Nanobody design review: Streptomyces acyl carrier protein

Target, a Streptomyces acyl carrier protein: MERQELVLIIEKALSEVLERPVSGLTEETALFDELQLTSLAVLGMLMSVEEATGISVDPEGLDIDDLRTLGSFADYVEAAIREEEIHKEEGTS

Starting nanobody, numbered sequentially: QVQLQESGGGLVQAGDSLRLSCAASGRTDRIGSMGWFRQAPGKEREFVAGIRWSDGNTHYADFVKGRFTISRDNVKNTVYLQMNSLKPEDTAVYYCAASTYPSPNLRESRVRYWGQGTQVTVSS

The predicted pose of the binder on its target:
């Protein structure tokens, strides 16, 4: 998955949970401070991203640093995709 | 697959310094962060220091701030732990760890690859 495609998926998820359009964000956009994303809304964002990407994300496994900015969350999602790829390569029987 | 190979452990006296190295090989394009854990006899393994691979951002456990420094060499795919002012309490097996996640505050549950460990012994 291309980085730009992932960023668009995350922007869409943010629009859904914030119940307002968001667009033109940068990777430095602060999710809590600039977009005022709430802790409760994080779960909704994760669900939307899971639906769009097909990955499984454990909300208890998220670090606050993963949610600092749009870029850090995109990094987290990319890592989660790689974890599923590695699991498929190692765990197939 | 990623293979991690530690080196640099040994026996030293209190107040001495050691430099640990960990070379990563294989599918290193999957590494988001690397770091060090340690395990003293009879204790649980604990985080020591970590570094985000992309930009070198670092995180340290409270007990090591000011004495240990983590660094990396992008060309050699190698991470270093410079340990200064060593104390007998630092005696442990030190493990290199790699995660696909970028956070330099590595969680043990997120560590995908472990080294075999290198013994550091600090005598008084």

All structures and outcomes here are model predictions, with no binding measured.

The first step changes the nanobody's Asp29 to Glu, Thr100 to Leu and Tyr101 to Ala, and is predicted to be deleterious. The model cannot place the variant confidently. In CDR3, Thr100 hydrogen-bonds to the target's Glu83, while Tyr101 covers the helical patch of Tyr76, Ala79, Ala80 and Glu83. Alanine probably leaves that patch bare, though no substitution is isolated. The starting design remains the reference.

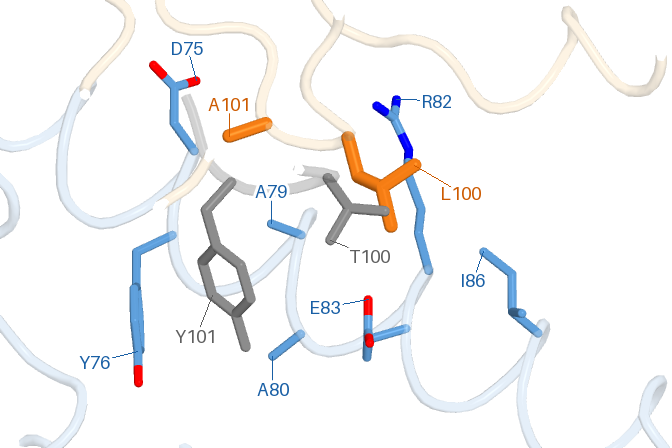
Thr100 to Leu and Tyr101 to Ala near target Tyr76, Ala79, Ala80 and Glu83, with old side chains gray, new ones orange and target residues blue. Here and below, any dashes link polar atoms that lie close in one sampled model; only those that persist from model to model count as bonds in the text.

Arg30 to Val, Tyr101 to Trp and Arg112 to Ala give a poorer predicted binder, again without a reliable pose. Arg30, in CDR1, forms a salt bridge with the target's Glu89, and Arg112, in CDR3, pairs with Glu83 and Glu90. Losing both charges may matter as much as enlarging the ring.

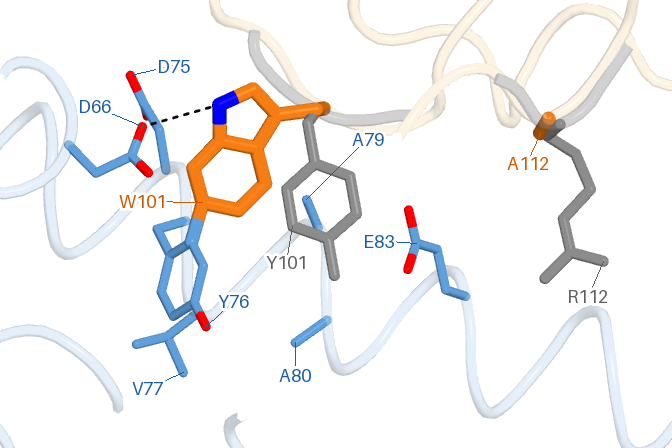
Tyr101 to Trp and Arg112 to Ala near target Tyr76, Ala79, Ala80 and Glu83.

Asn57 to Arg, in CDR2, is predicted to be beneficial. The asparagine makes no stable contact, whereas arginine forms a salt bridge with the target's Asp65 and rests against Arg68, despite their like charges. The nanobody's Arg52 also gains bridges to Asp65 and Asp75, suggesting that this acidic surface rewards a positive CDR2. This variant becomes the reference.

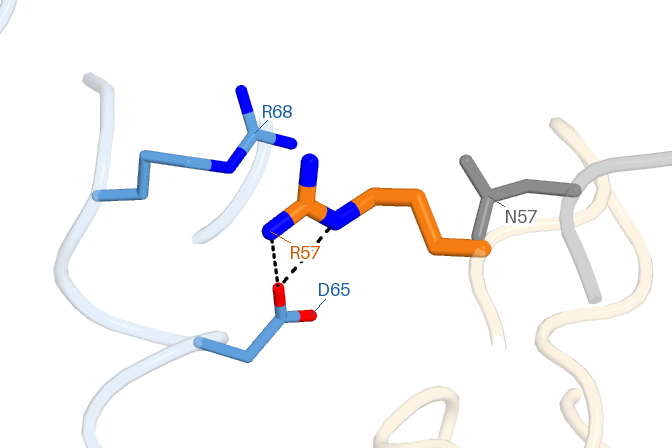
Asn57 to Arg beside target Asp65 and Arg68.

With Arg30 to Lys, Pro102 to His and Arg112 to Lys, the modelled interface deteriorates sharply. No dependable pose emerges, although the lysines preserve charge. Arginine's broader hydrogen-bonding group may be needed, or histidine may fit poorly where CDR3's Pro102 lies against the target's Asp75 and Tyr76.

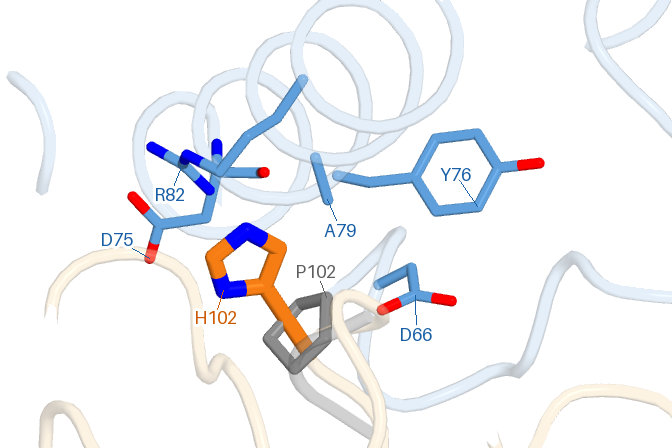
Pro102 to His, overlaid on the earlier pose, near target Asp75 and Tyr76.

Asp29 to Gly, Arg57 to Asn and Arg110 to Leu are predicted to be severely damaging, leaving the placement uncertain. The reversion removes the new bridge to the target's Asp65, and leucine cannot supply the hydrogen bond from CDR3's Arg110 to the target's Gly61 backbone.

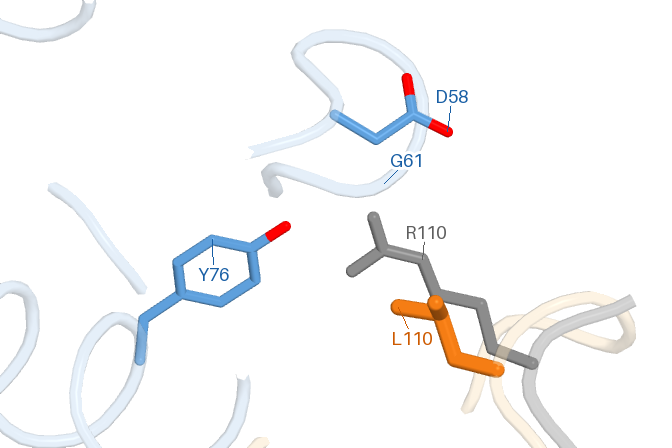
Arg110 to Leu near target Asp58, Gly61 and Tyr76.

Tyr101 to Leu alone makes a much poorer predicted binder. The model finds no convincing pose, which suggests that this reference depends on the broad ring covering the target's Tyr76, Ala79, Ala80 and Glu83.

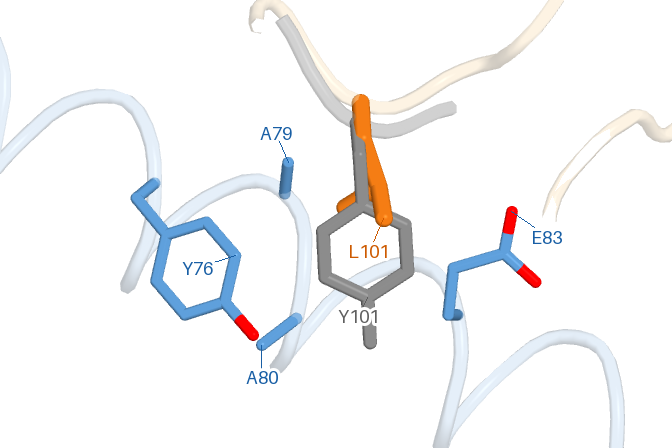
Tyr101 to Leu near target Tyr76, Ala79, Ala80 and Glu83.

The next step combines Arg52 to Tyr, Tyr101 to Asp and Ser103 to Arg, and is predicted to be strongly deleterious. The pose is unresolved. Arg52's salt bridges and Ser103's hydrogen bond to the target's Asp63 are given up, and Asp101 would bring negative charge to a largely nonpolar patch bordered by Glu83.

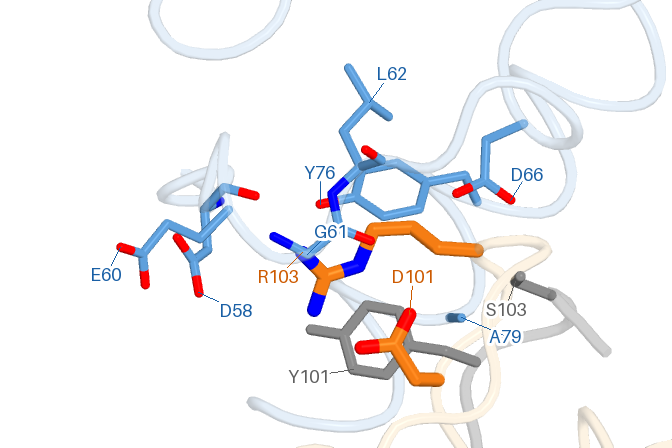
Ser103 to Arg and Tyr101 to Asp, overlaid on the earlier pose, near target Gly61, Asp66 and Tyr76.

Thr100 to Leu, Pro104 to Ser and Asn105 to Arg, all in CDR3, are predicted to be advantageous. Leu100 trades a hydrogen bond for packing against the target's Arg82 and Glu83. Ser104 only grazes Asp65, where proline packed, and Arg105 turns a marginal contact with Asp63 into a salt bridge. The nanobody's Arg52 and Ser103 now engage Asp66, while Arg30 leaves Glu89 and sits near Arg82. Better pairing with the aspartates is a plausible explanation, but the credit is shared. All three substitutions enter the reference.

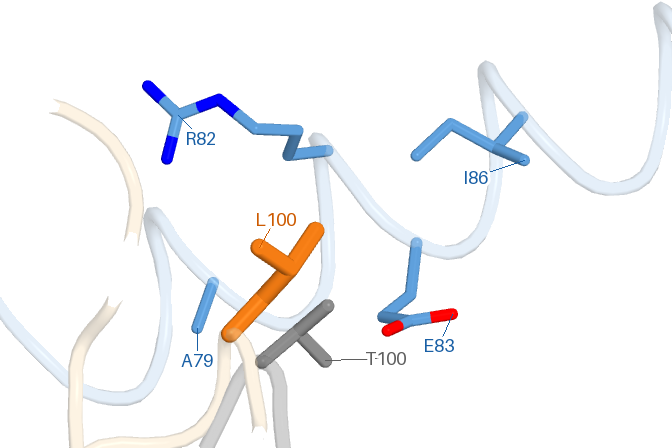
Thr100 to Leu near target Ala79, Arg82, Glu83 and Ile86.

After Pro102 to Ala, Arg105 to Tyr and Arg107 to Tyr, the modelled interface deteriorates badly and no pose is trustworthy. Both arginines bridge to the target's Asp63, and Arg107 also hydrogen-bonds to the Glu60 backbone. Tyrosines offer this acidic loop no countercharge.

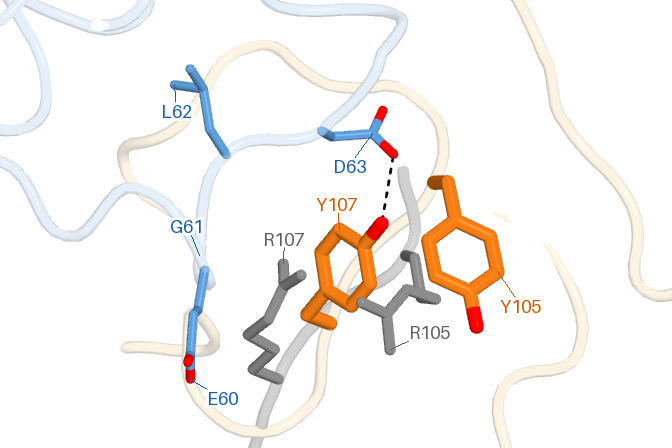
Arg107 to Tyr and Arg105 to Tyr near target Glu60, Gly61, Leu62 and Asp63.

Ser104 to Asp, Arg110 to Gly and Arg112 to Asn yield a far poorer predicted binder that the model cannot dock with confidence. The step removes arginines serving the target's Gly61, Tyr76, Glu83 and Glu90, and adds an acid near Asp65, where repulsion is likely.

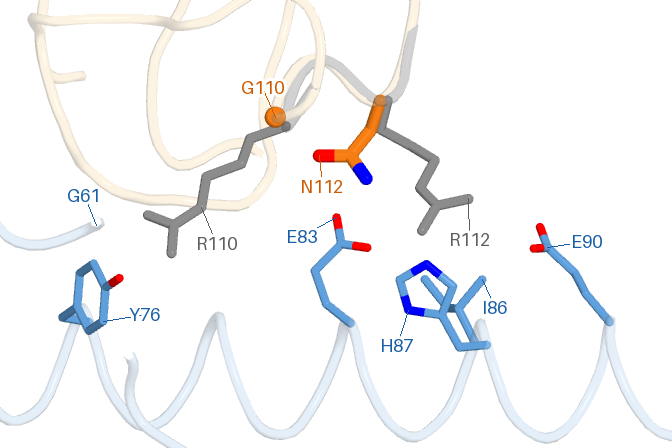
Arg112 to Asn and Arg110 to Gly, overlaid on the earlier pose, near target Gly61, Tyr76, Glu83 and Glu90.

Pro102 to Ala, Ser104 to Lys and Arg112 to Ile are predicted to be highly damaging. Ala102 loses the packing on the target's Asp75 and Tyr76, and Lys104 only brushes Asp65. Ile112 still touches Ile86 but cannot bridge to Glu83 or Glu90, so nonpolar contact appears insufficient there. CDR2 loses contacts too.

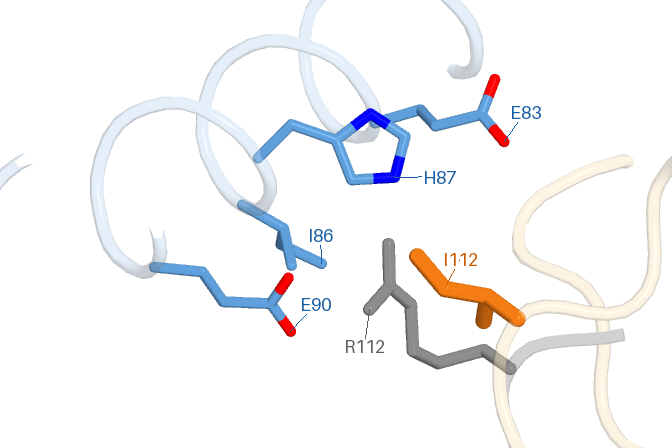
Arg112 to Ile near target Glu83, Ile86, His87 and Glu90.

Arg30 to Asp is predicted to be neutral. A like-charge encounter with the target's Arg82 becomes a salt bridge, yet this brings no clear gain, perhaps because an exposed ion pair competes with water. The reference keeps Arg30.

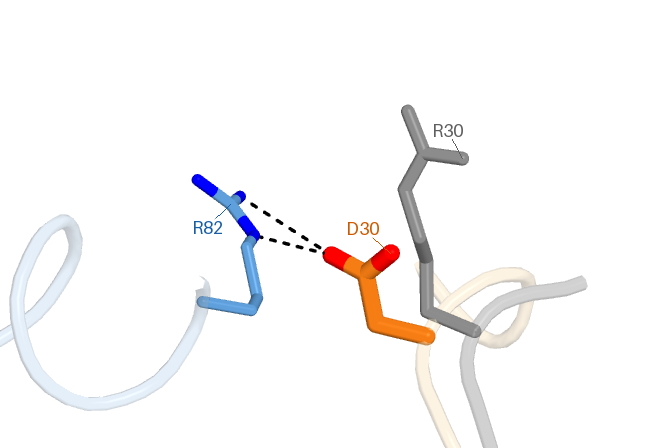
Arg30 to Asp beside target Arg82.

Tyr101 to Leu, tried on the current reference, is predicted to be deleterious. Leucine covers the target's Tyr76, Ala79 and Ala80 but misses Glu83. The cost may extend along CDR3, since Arg107 loses its bridge to Asp63 and Arg110 lets go of Gly61.

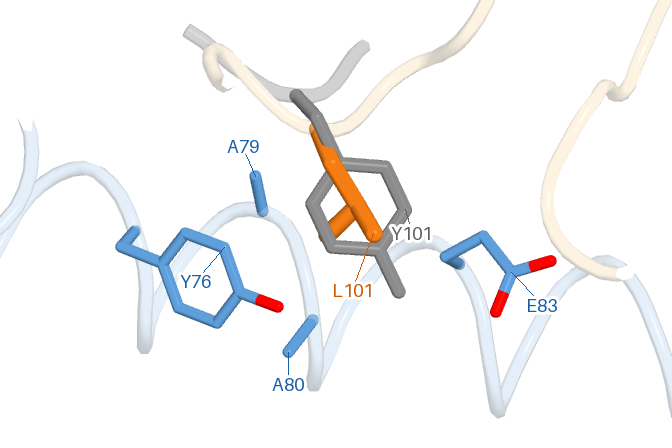
Tyr101 to Leu against target Tyr76, Ala79, Ala80 and Glu83.

Combining Asp55 to Gln, Leu100 to Ile and Arg107 to Ser makes the modelled interface deteriorate steeply. In CDR2, Gln55 lacks aspartate's salt bridge to the target's Arg68, and Ser107 abandons Glu60, Gly61 and Asp63. Ile100 extends its packing to Ala79 and Ile86, evidently without compensating.

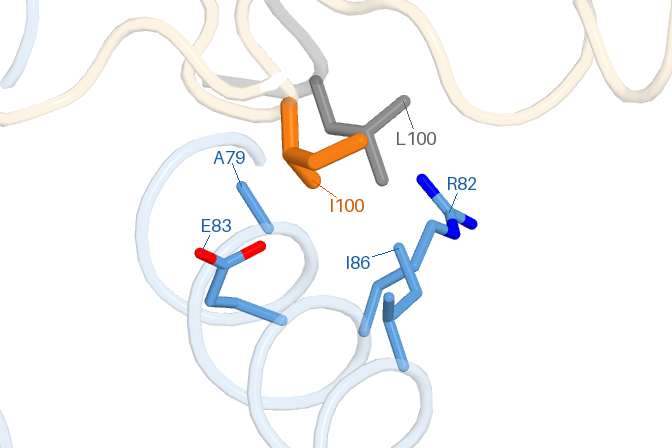
Leu100 to Ile near target Ala79, Arg82, Glu83 and Ile86.

Tyr101 to Phe, Arg105 to Gly and Val111 to Ile produce a much poorer predicted binder with no credible pose. Phenylalanine keeps the ring and Val111 has no stable contact, so losing Arg105's bridge to the target's Asp63 is the natural suspect, though it is not tested separately.

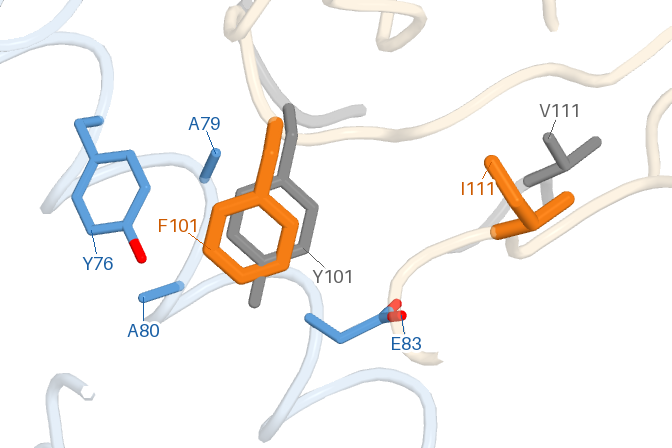
Tyr101 to Phe and Val111 to Ile, with target Tyr76, Ala79, Ala80 and Glu83.

Ser54 to Lys, Tyr101 to Leu and Ser103 to Leu are together predicted to be damaging. Lys54 gains a bridge to the target's Asp75, and Leu103 exchanges a hydrogen bond to Asp66 for packing on Leu62, Asp66 and Tyr76. However, Leu101 again misses Glu83, and the bridges from Asp55 to Arg68 and Arg107 to Asp63 disappear, which may outweigh the gains.

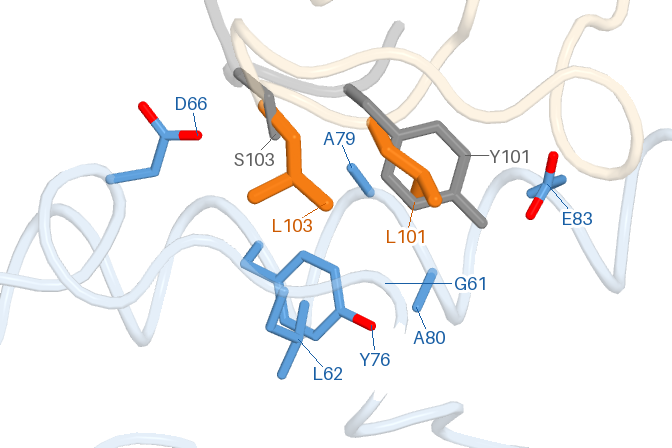
Tyr101 to Leu and Ser103 to Leu near target Leu62, Asp66, Tyr76 and Ala79.

On its own, Asp55 to Asn is predicted to be strongly deleterious. The neutral amide loses the salt bridge to the target's Arg68 and finds no other steady partner, while the nanobody's Ser103 switches from Asp66 to Asp63. That bridge seems to help anchor CDR2 in this pose.

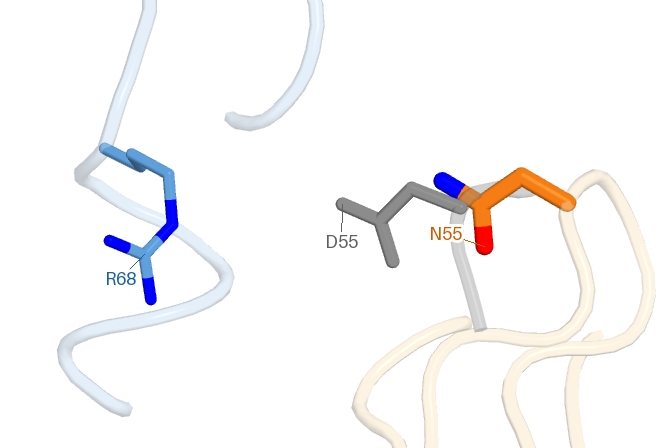
Asp55 to Asn beside target Arg68.

When Arg30 to Asp, Asp55 to Asn and Tyr101 to Leu are made together, the modelled interface improves greatly. The pose shifts: Asn55 hydrogen-bonds to the target's Asp65, Arg52 gains a bridge to Asp63, and Arg57 moves away from the like-charged Arg68. Leu101 retains Tyr76, Ala79 and Ala80, while Asp30 scarcely touches Arg82. None of these substitutions helps alone, so the gain probably comes from a new arrangement that they permit jointly. This variant becomes the reference.

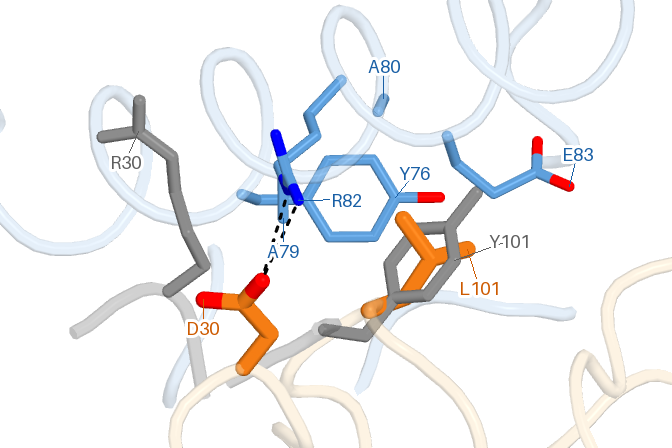
Tyr101 to Leu and Arg30 to Asp near target Tyr76, Ala79, Ala80 and Arg82.

Leu100 to Ala, Leu101 to Phe and Arg105 to Gly are predicted to be severely damaging, and the pose becomes uncertain. Alanine offers less packing against the target's Glu83, and the ring may not suit the shifted fit. Glycine removes a side chain that lies along Gly61, Leu62 and Asp63 and hydrogen-bonds to the Glu60 backbone.

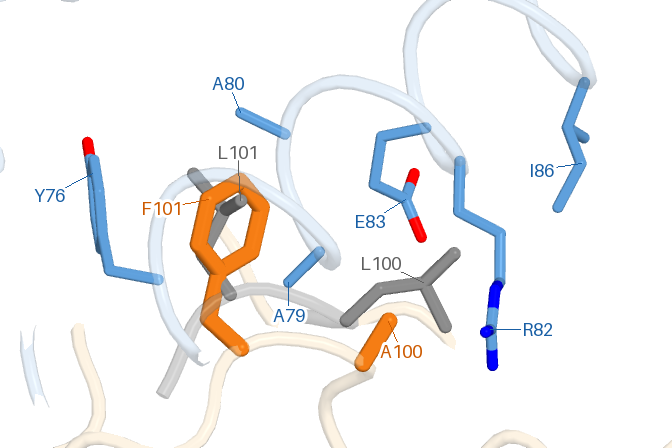
Leu101 to Phe and Leu100 to Ala near target Tyr76, Ala79, Ala80 and Glu83.

The best design carries Asp30, Asn55, Arg57, Leu100, Leu101, Ser104 and Arg105. It is a far better predicted binder than the start, with a confidently modelled interface.

Final sequence: QVQLQESGGGLVQAGDSLRLSCAASGRTDDIGSMGWFRQAPGKEREFVAGIRWSNGRTHYADFVKGRFTISRDNVKNTVYLQMNSLKPEDTAVYYCAASLLPSSRLRESRVRYWGQGTQVTVSS

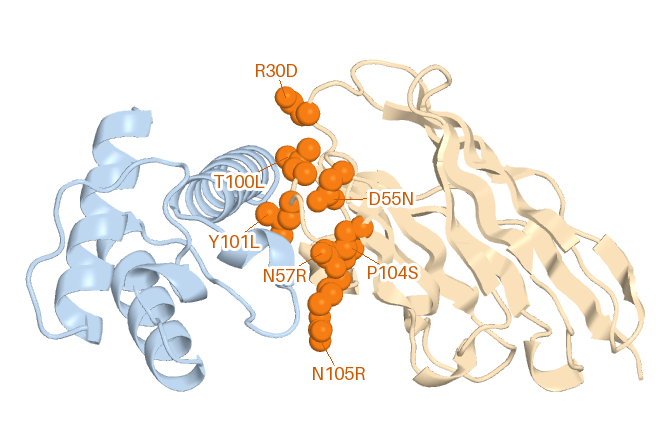
The final complex, with the target pale blue, the nanobody pale orange and side chains that differ from the start as orange spheres.

The predictions favor a binder that meets this target's acids with arginines. In CDR2, Arg52 pairs with the target's Asp63 and Asp66, and Arg57 with Asp65. In CDR3, Arg105 follows the loop from Glu60 to Asp63, Arg107 pairs with Asp58, Arg110 with Glu83 and Glu84, and Arg112 with Glu90. Small polar side chains fill in between: Asn55 hydrogen-bonds to the target's Asp65, and Ser103 and Ser104 to Asp63. The helix takes nonpolar residues, with the nanobody's Leu100 on Glu83, Leu101 on Tyr76, Ala79 and Ala80, and Pro102 on Tyr76.

The predictions discourage stripping the CDR2 or CDR3 arginines, replacing Pro102, or putting acids at 101 or 104, although that evidence comes from combined substitutions. They also argue against transferring Asn55 or Leu101 alone: the earlier pose prefers aspartate and tyrosine there, and the replacements are favored only when made together, alongside Asp30, in the shifted pose.